# Side-chain replacements in a minibinder designed against a HopJ type III effector protein

The target was a bacterial HopJ type III effector protein.

Target sequence: MNTQQYLDRIKSSVQMNFIDFIQMIQEDYEFSNIAFENNGLFNSKEENQGSAKVFCFGLMHSLSKDEALRCFGEHYHSVLDSPENHSSHLNIRNFMHGGWEGVLINSKALKIK

Starting binder sequence: NPLSDDEQLPPAIRAAYRRLRREAFAVLDRMKSDEEGNRFVAAVLEILRRLNGVSKSQAKNDI

Co-folded model of the target and the binder:
Amino acid sequence: MNTQQYLDRIKSSVQMNFIDFIQMIQEDYEFSNIAFENNGLFNSKEENQGSAKVFCFGLMHSLSKDEALRCFGEHYHSVLDSPENHSSHLNIRNFMHGGWEGVLINSKALKIK
Amino acid sequence: NPLSDDEQLPPAIRAAYRRLRREAFAVLDRMKSDEEGNRFVAAVLEILRRLNGVSKSQAKNDI
């Protein structure tokens, strides 16, 4: 699935799997692992790079908070099903509550091929 | 924010934290080199970590 097809589905609230996002990124983009901060959660370039890709992609394409959350696919739904859990998917949980204002990332780590 | 100590910081420190993040984002948006952008983010993250106190990354079992 190419970028435009993926964006059309996310903006139409079609349920997507996280692997669909990762495969689209692999096909259409180059990505360099990067350190970032998300609403108080600090991530090294060796940590949580799936989240880094979602955040870079969302900034590149001006996605809303909810559109970016849908890019996490089943992992976002897992967070919604476990609101009392404070030890897993912390990037999703922090972003869900704090939104784009709390994200500091170099979005140019993601480049169109 | 249940996963951040930000609410427990003195108001002046919280204001400085938010201003630094906003200014850092604006500077980063104007950078053209990936290497410069990466070094800039690393430097800013160190300052933000000091302002936030003991916030640390969690275990790497996430995406």

All structures and changes in binding described here were predicted by computation, and none was measured experimentally.

1. The replacement I63Y was predicted to be damaging. In the starting binder, the C-terminal I63 rested against the target's F18, F72 and H75, and its backbone formed hydrogen bonds with that of target G50 and S51. With tyrosine there, the binder could not be placed with confidence. A larger ring ending in a hydroxyl probably fitted this aromatic pocket less well than a compact, branched hydrocarbon. The starting design remained the parent sequence.

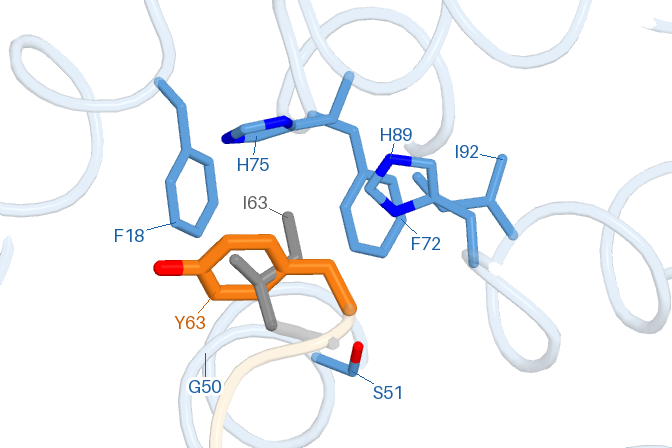
I63Y, with the old side chain in gray, the new one in orange, and target residues including F18, F72 and H75 in blue. Dashes in these pictures mark polar contacts in a single prediction; only those that persist from model to model count as bonds in the text.

2. At the neighbouring binder position, D62H was also predicted to be damaging. The aspartate had lain against target S88 and H89 and hydrogen-bonded to the backbone of H89 and L90. No reliable complex was obtained for the variant. A carboxylate is a good acceptor for backbone amides, and a bulkier, mostly neutral imidazole may have been unable to take over that role.

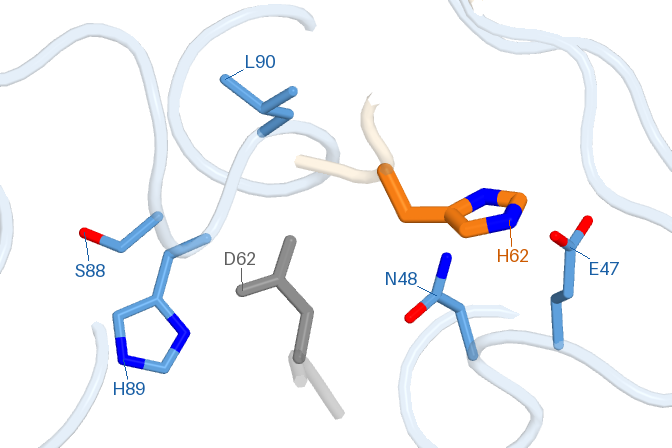
D62H laid onto the parent's pose, near target S88, H89 and L90.

3. A damaging effect was predicted for L3E, in the binder's N-terminal loop. L3 had made no persistent contact with the target, and the placement of the variant was uncertain, so the contacts did not explain the result. Leucine was retained.

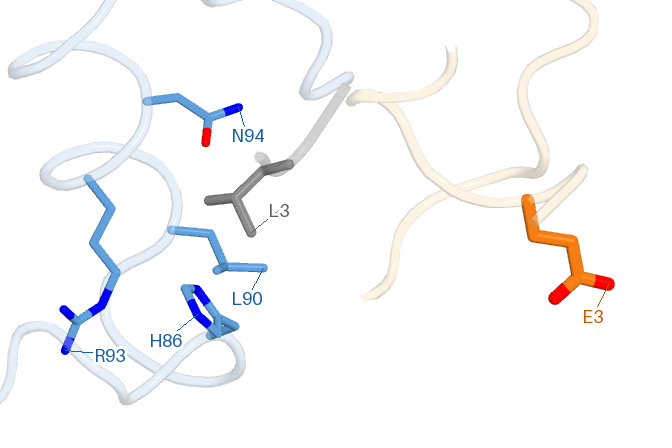
L3E superimposed on the parent's pose, with target H86, L90, R93 and N94.

4. The variant L45Y, in the binder's second helix, was predicted to be damaging. Leucine had sat on a patch formed by target A35, F36, E37 and F42, whereas the tyrosine variant had no well-defined binding arrangement. The patch may have suited an aliphatic side chain better than a long, rigid aromatic one.

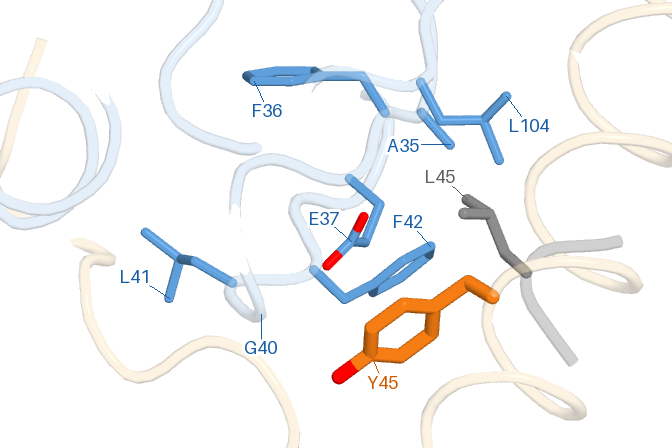
L45Y beside target A35, F36, E37 and F42.

5. In the binder's first helix, R21W was predicted to be damaging. R21 had formed a salt bridge with target E37 and lain against target G102. Tryptophan offered a broad surface but no charge to pair with the glutamate. Loss of that pairing was a plausible cause, although the variant's position was too uncertain for new contacts to be assigned.

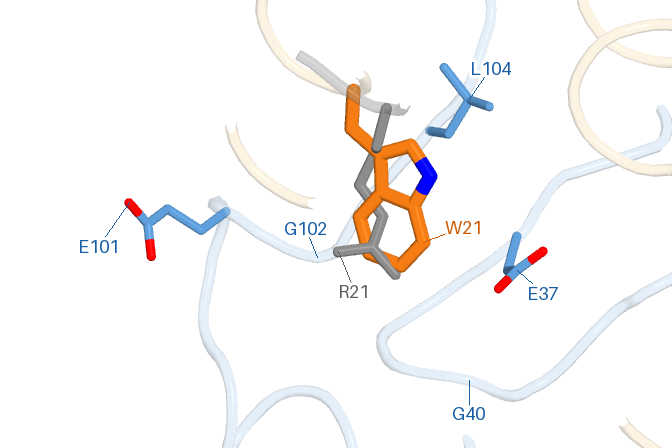
R21W with target E37, E101, G102 and L104.

6. The prediction for L45E was damaging. The binder's leucine had covered target A35, F36, E37 and F42, and with glutamate no dependable complex emerged. In the parent's geometry, the carboxylate would have had to shed water against a largely nonpolar surface while approaching the like charge of target E37, and both were probably unfavourable.

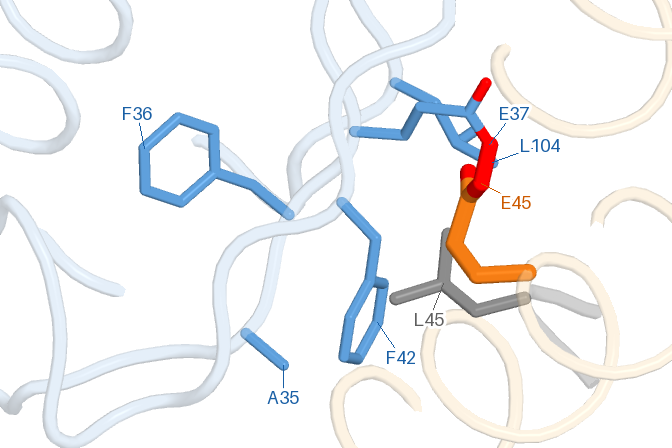
L45E and target A35, F36, E37, F42 and L104.

7. Replacing the binder's first residue, N1S, was predicted to be damaging. The asparagine had only grazed target N39, yet the serine variant could not be positioned reliably. So slight a contact offered no clear explanation, and the starting design still served as the parent sequence.

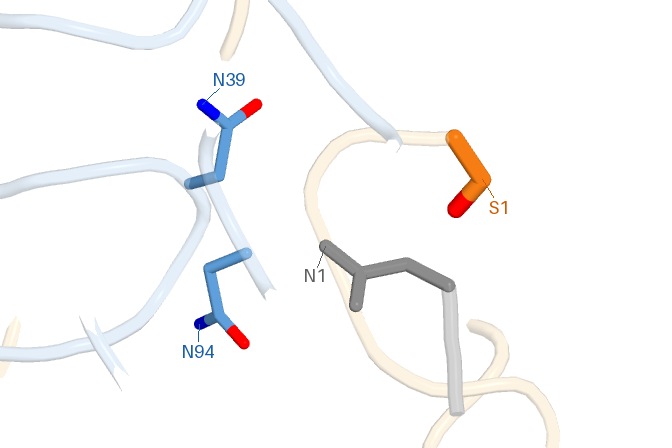
N1S laid onto the parent's pose, with target N39 and N94.

8. The replacement N52S, in the binder's second helix, was predicted to be advantageous. The asparagine had brushed target G40 and F42, and the serine kept only a marginal contact with F42. Elsewhere, binder D62 lost its packing against target S88, and binder I63 lost a backbone-to-backbone hydrogen bond with target S51. A smaller side chain may have been easier to accommodate beside F42, but no new contact accounted for the gain. This variant became the parent sequence.

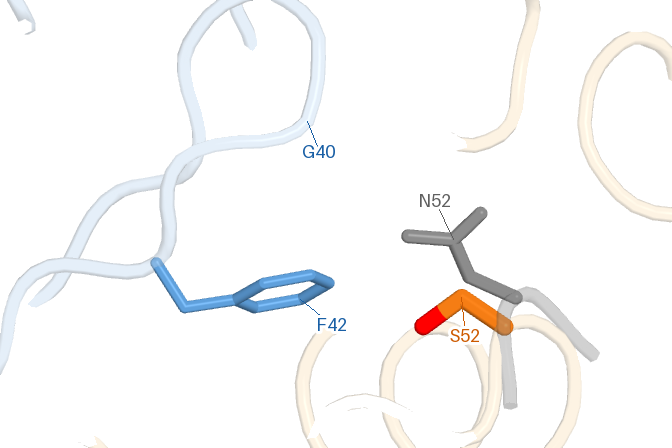
N52S next to target G40 and F42.

9. An advantageous effect was predicted for G37R. The binder's glycine had scarcely reached target N106, whereas arginine hydrogen-bonded to N106 and lay along both it and target K108. The new charge came close to the like-charged target K111. Binder P2 and L28 also lost their packing against target G40 and N106 respectively, and the backbone of binder M31 lost its hydrogen bond to K108. The added interactions apparently outweighed these costs, and replacing a flexible glycine may also have steadied the second helix. R37 was carried forward with S52.

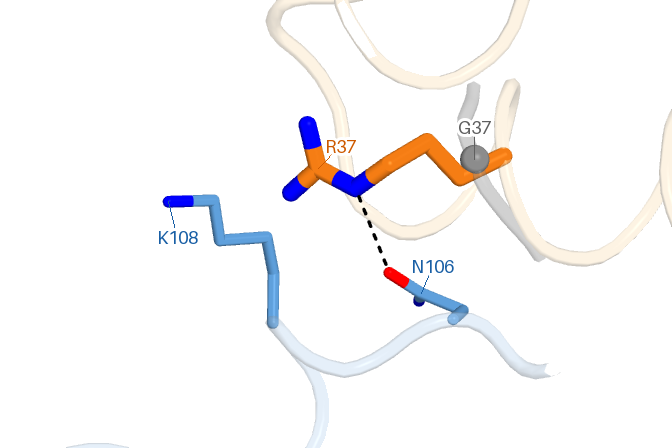
G37R alongside target N106 and K108.

10. The variant I63M was predicted to be severely damaging. Methionine kept the isoleucine's contacts with target F18, F72 and H75 and also reached H89 and I92, but the hydrogen bond from its backbone to target S51 was absent. Binder D62 no longer rested on target H89, while binder R21 gained a hydrogen bond to the backbone of target G102. Touching more residues did not help. The longer, more flexible side chain may have disturbed the seating of the C-terminus, and isoleucine was kept.

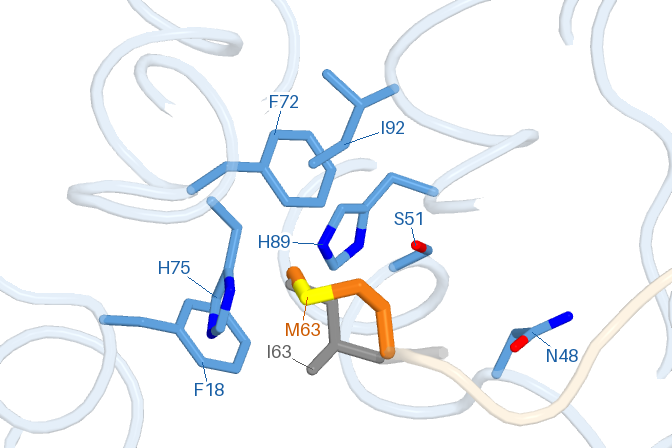
I63M among target F18, S51, F72, H75, H89 and I92.

11. For R21A, the predicted effect was strongly damaging. In the parent sequence, binder R21 paired with target E37, hydrogen-bonded to the backbone of E101, and lay across G102 and L104. The alanine variant had no trustworthy placement. A methyl group could supply neither the charge nor the reach of arginine, which probably explained the loss.

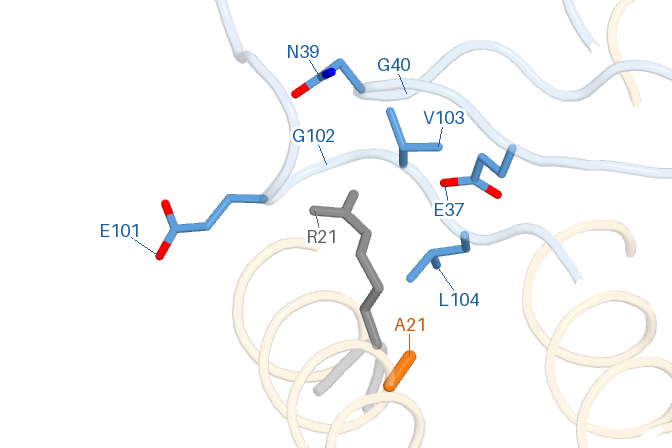
R21A with target residues including E37, E101, G102 and L104.

12. The replacement L45I was predicted to be tolerated, leaving the design essentially level with the parent sequence. Isoleucine contacted the same target residues as leucine, namely A35, F36, E37 and F42, although binder A24 lost contact with target L104. This suggested that the patch accepted a change in branching when size and aliphatic character were preserved. With no advantage predicted, leucine stayed.

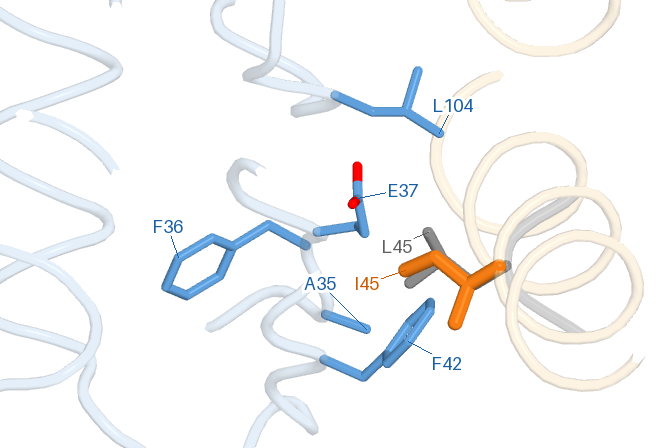
L45I against target A35, F36, E37 and F42.

13. In the binder's first helix, Y17K was predicted to be highly advantageous. Tyrosine had leaned on target E37 and hydrogen-bonded to it, and lysine formed a salt bridge instead, joining binder R21 at the same glutamate. The binder's N-terminal loop also gained contacts: S4 met target N94, while D5 lay against target G40 and made a backbone-to-backbone hydrogen bond with target N39. Binder A24 lost contact with target L104, and binder R37 lost its hydrogen bond to target N106. Better charge complementarity at E37 was the likeliest reason for the gain, perhaps helped by the closer engagement of the loop. K17 entered the parent sequence.

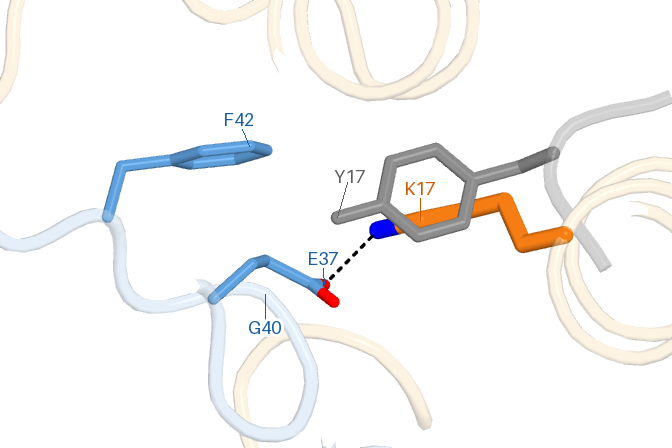
Y17K near target E37, G40 and F42.

14. The variant R21S was predicted to be severely damaging. Arginine had provided a salt bridge to target E37, hydrogen bonds to the backbone of E101 and G102, and packing against G102 and L104. Serine made only glancing contact with E101 and L104. A restored hydrogen bond from binder R37 to target N106 did not compensate, nor did new contacts from binder L45 and L48 to target L104 and E37 respectively. The binder's K17 therefore seemed unable to stand in for R21, which linked two separate stretches of the target chain.

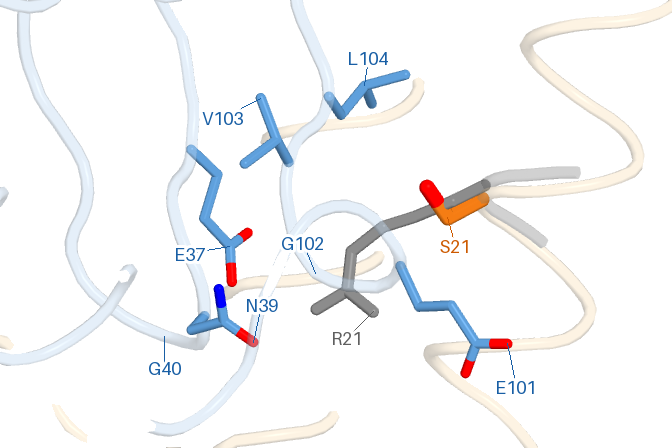
R21S and target E37, E101, G102 and L104.

15. A damaging outcome was predicted for L45F. Phenylalanine preserved the leucine's contacts with target A35, F36, E37 and F42 and added L104. Meanwhile, binder L48 exchanged its contact with target L104 for one with E37, and binder D34 gained a hydrogen bond to target N106. The ring may have crowded its neighbour L48. Taken with L45Y, this suggested that aromatic bulk was unfavourable here even without a hydroxyl.

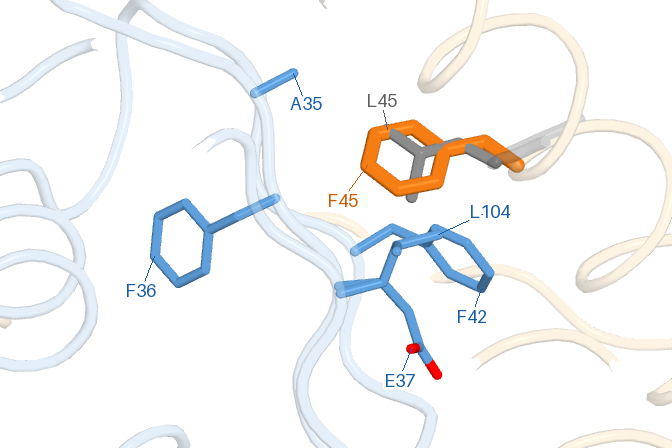
L45F with target A35, F36, E37, F42 and L104.

16. The replacement D34L was predicted to be tolerated, with no appreciable change. The binder's aspartate had formed a salt bridge with target K111, whereas leucine rested against target K108. Binder R37 regained its hydrogen bond to target N106 and was no longer near the like charge of K111, and binder V41 gained packing against target L104 and N106. These changes appeared to offset the lost salt bridge, and the parent sequence was left unchanged.

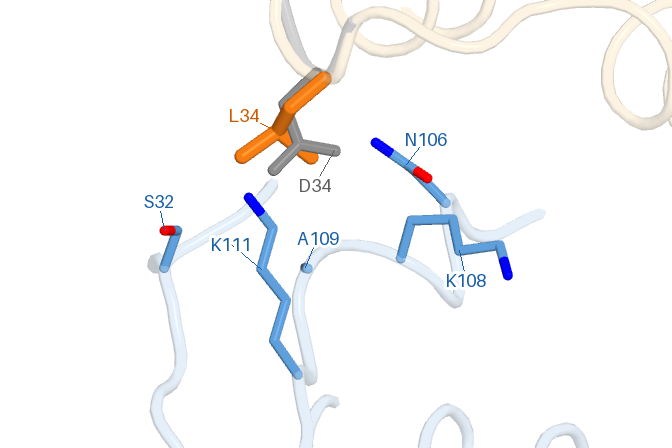
D34L near target N106, K108 and K111.

The best design combined Y17K, G37R and N52S, and was predicted to be far better than the starting binder, with a confidently modelled interface.

Final binder sequence: NPLSDDEQLPPAIRAAKRRLRREAFAVLDRMKSDEERNRFVAAVLEILRRLSGVSKSQAKNDI

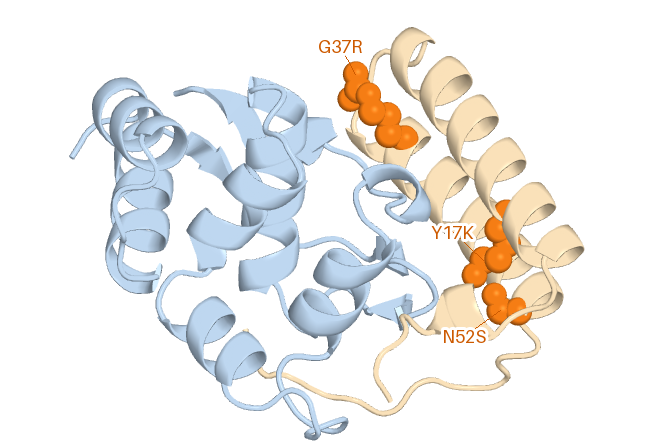
The whole final complex, with the target in pale blue, the binder in pale orange, and the side chains introduced by Y17K, G37R and N52S as orange spheres.

Overall, the predictions favoured positive charge around target E37, supplied by lysine at binder position 17 and arginine at 21. The arginine also reached the backbone of target E101 and G102, and tryptophan, alanine and serine were all predicted to be damaging in its place. On the second helix, the predictions favoured leucine or isoleucine at binder position 45, against target A35, F36, E37 and F42, and disfavoured aromatic or acidic residues there. Arginine was preferred to glycine at binder position 37, beside target N106 and K108, and serine to asparagine at 52, for less evident reasons. Binder position 34 accepted either aspartate or leucine. Binder F25, V44 and L48 added hydrophobic contacts around target L104, but were not varied.

At the binder's C-terminus, the predictions favoured aspartate over histidine at position 62, next to the backbone of target H89, and isoleucine over methionine or tyrosine at 63, in the pocket lined by target F18, F72 and H75. They also argued against N1S and L3E, although the contacts gave no reason. Extra bulk at binder positions 45 and 63 was best avoided in these models, even when it touched more of the target.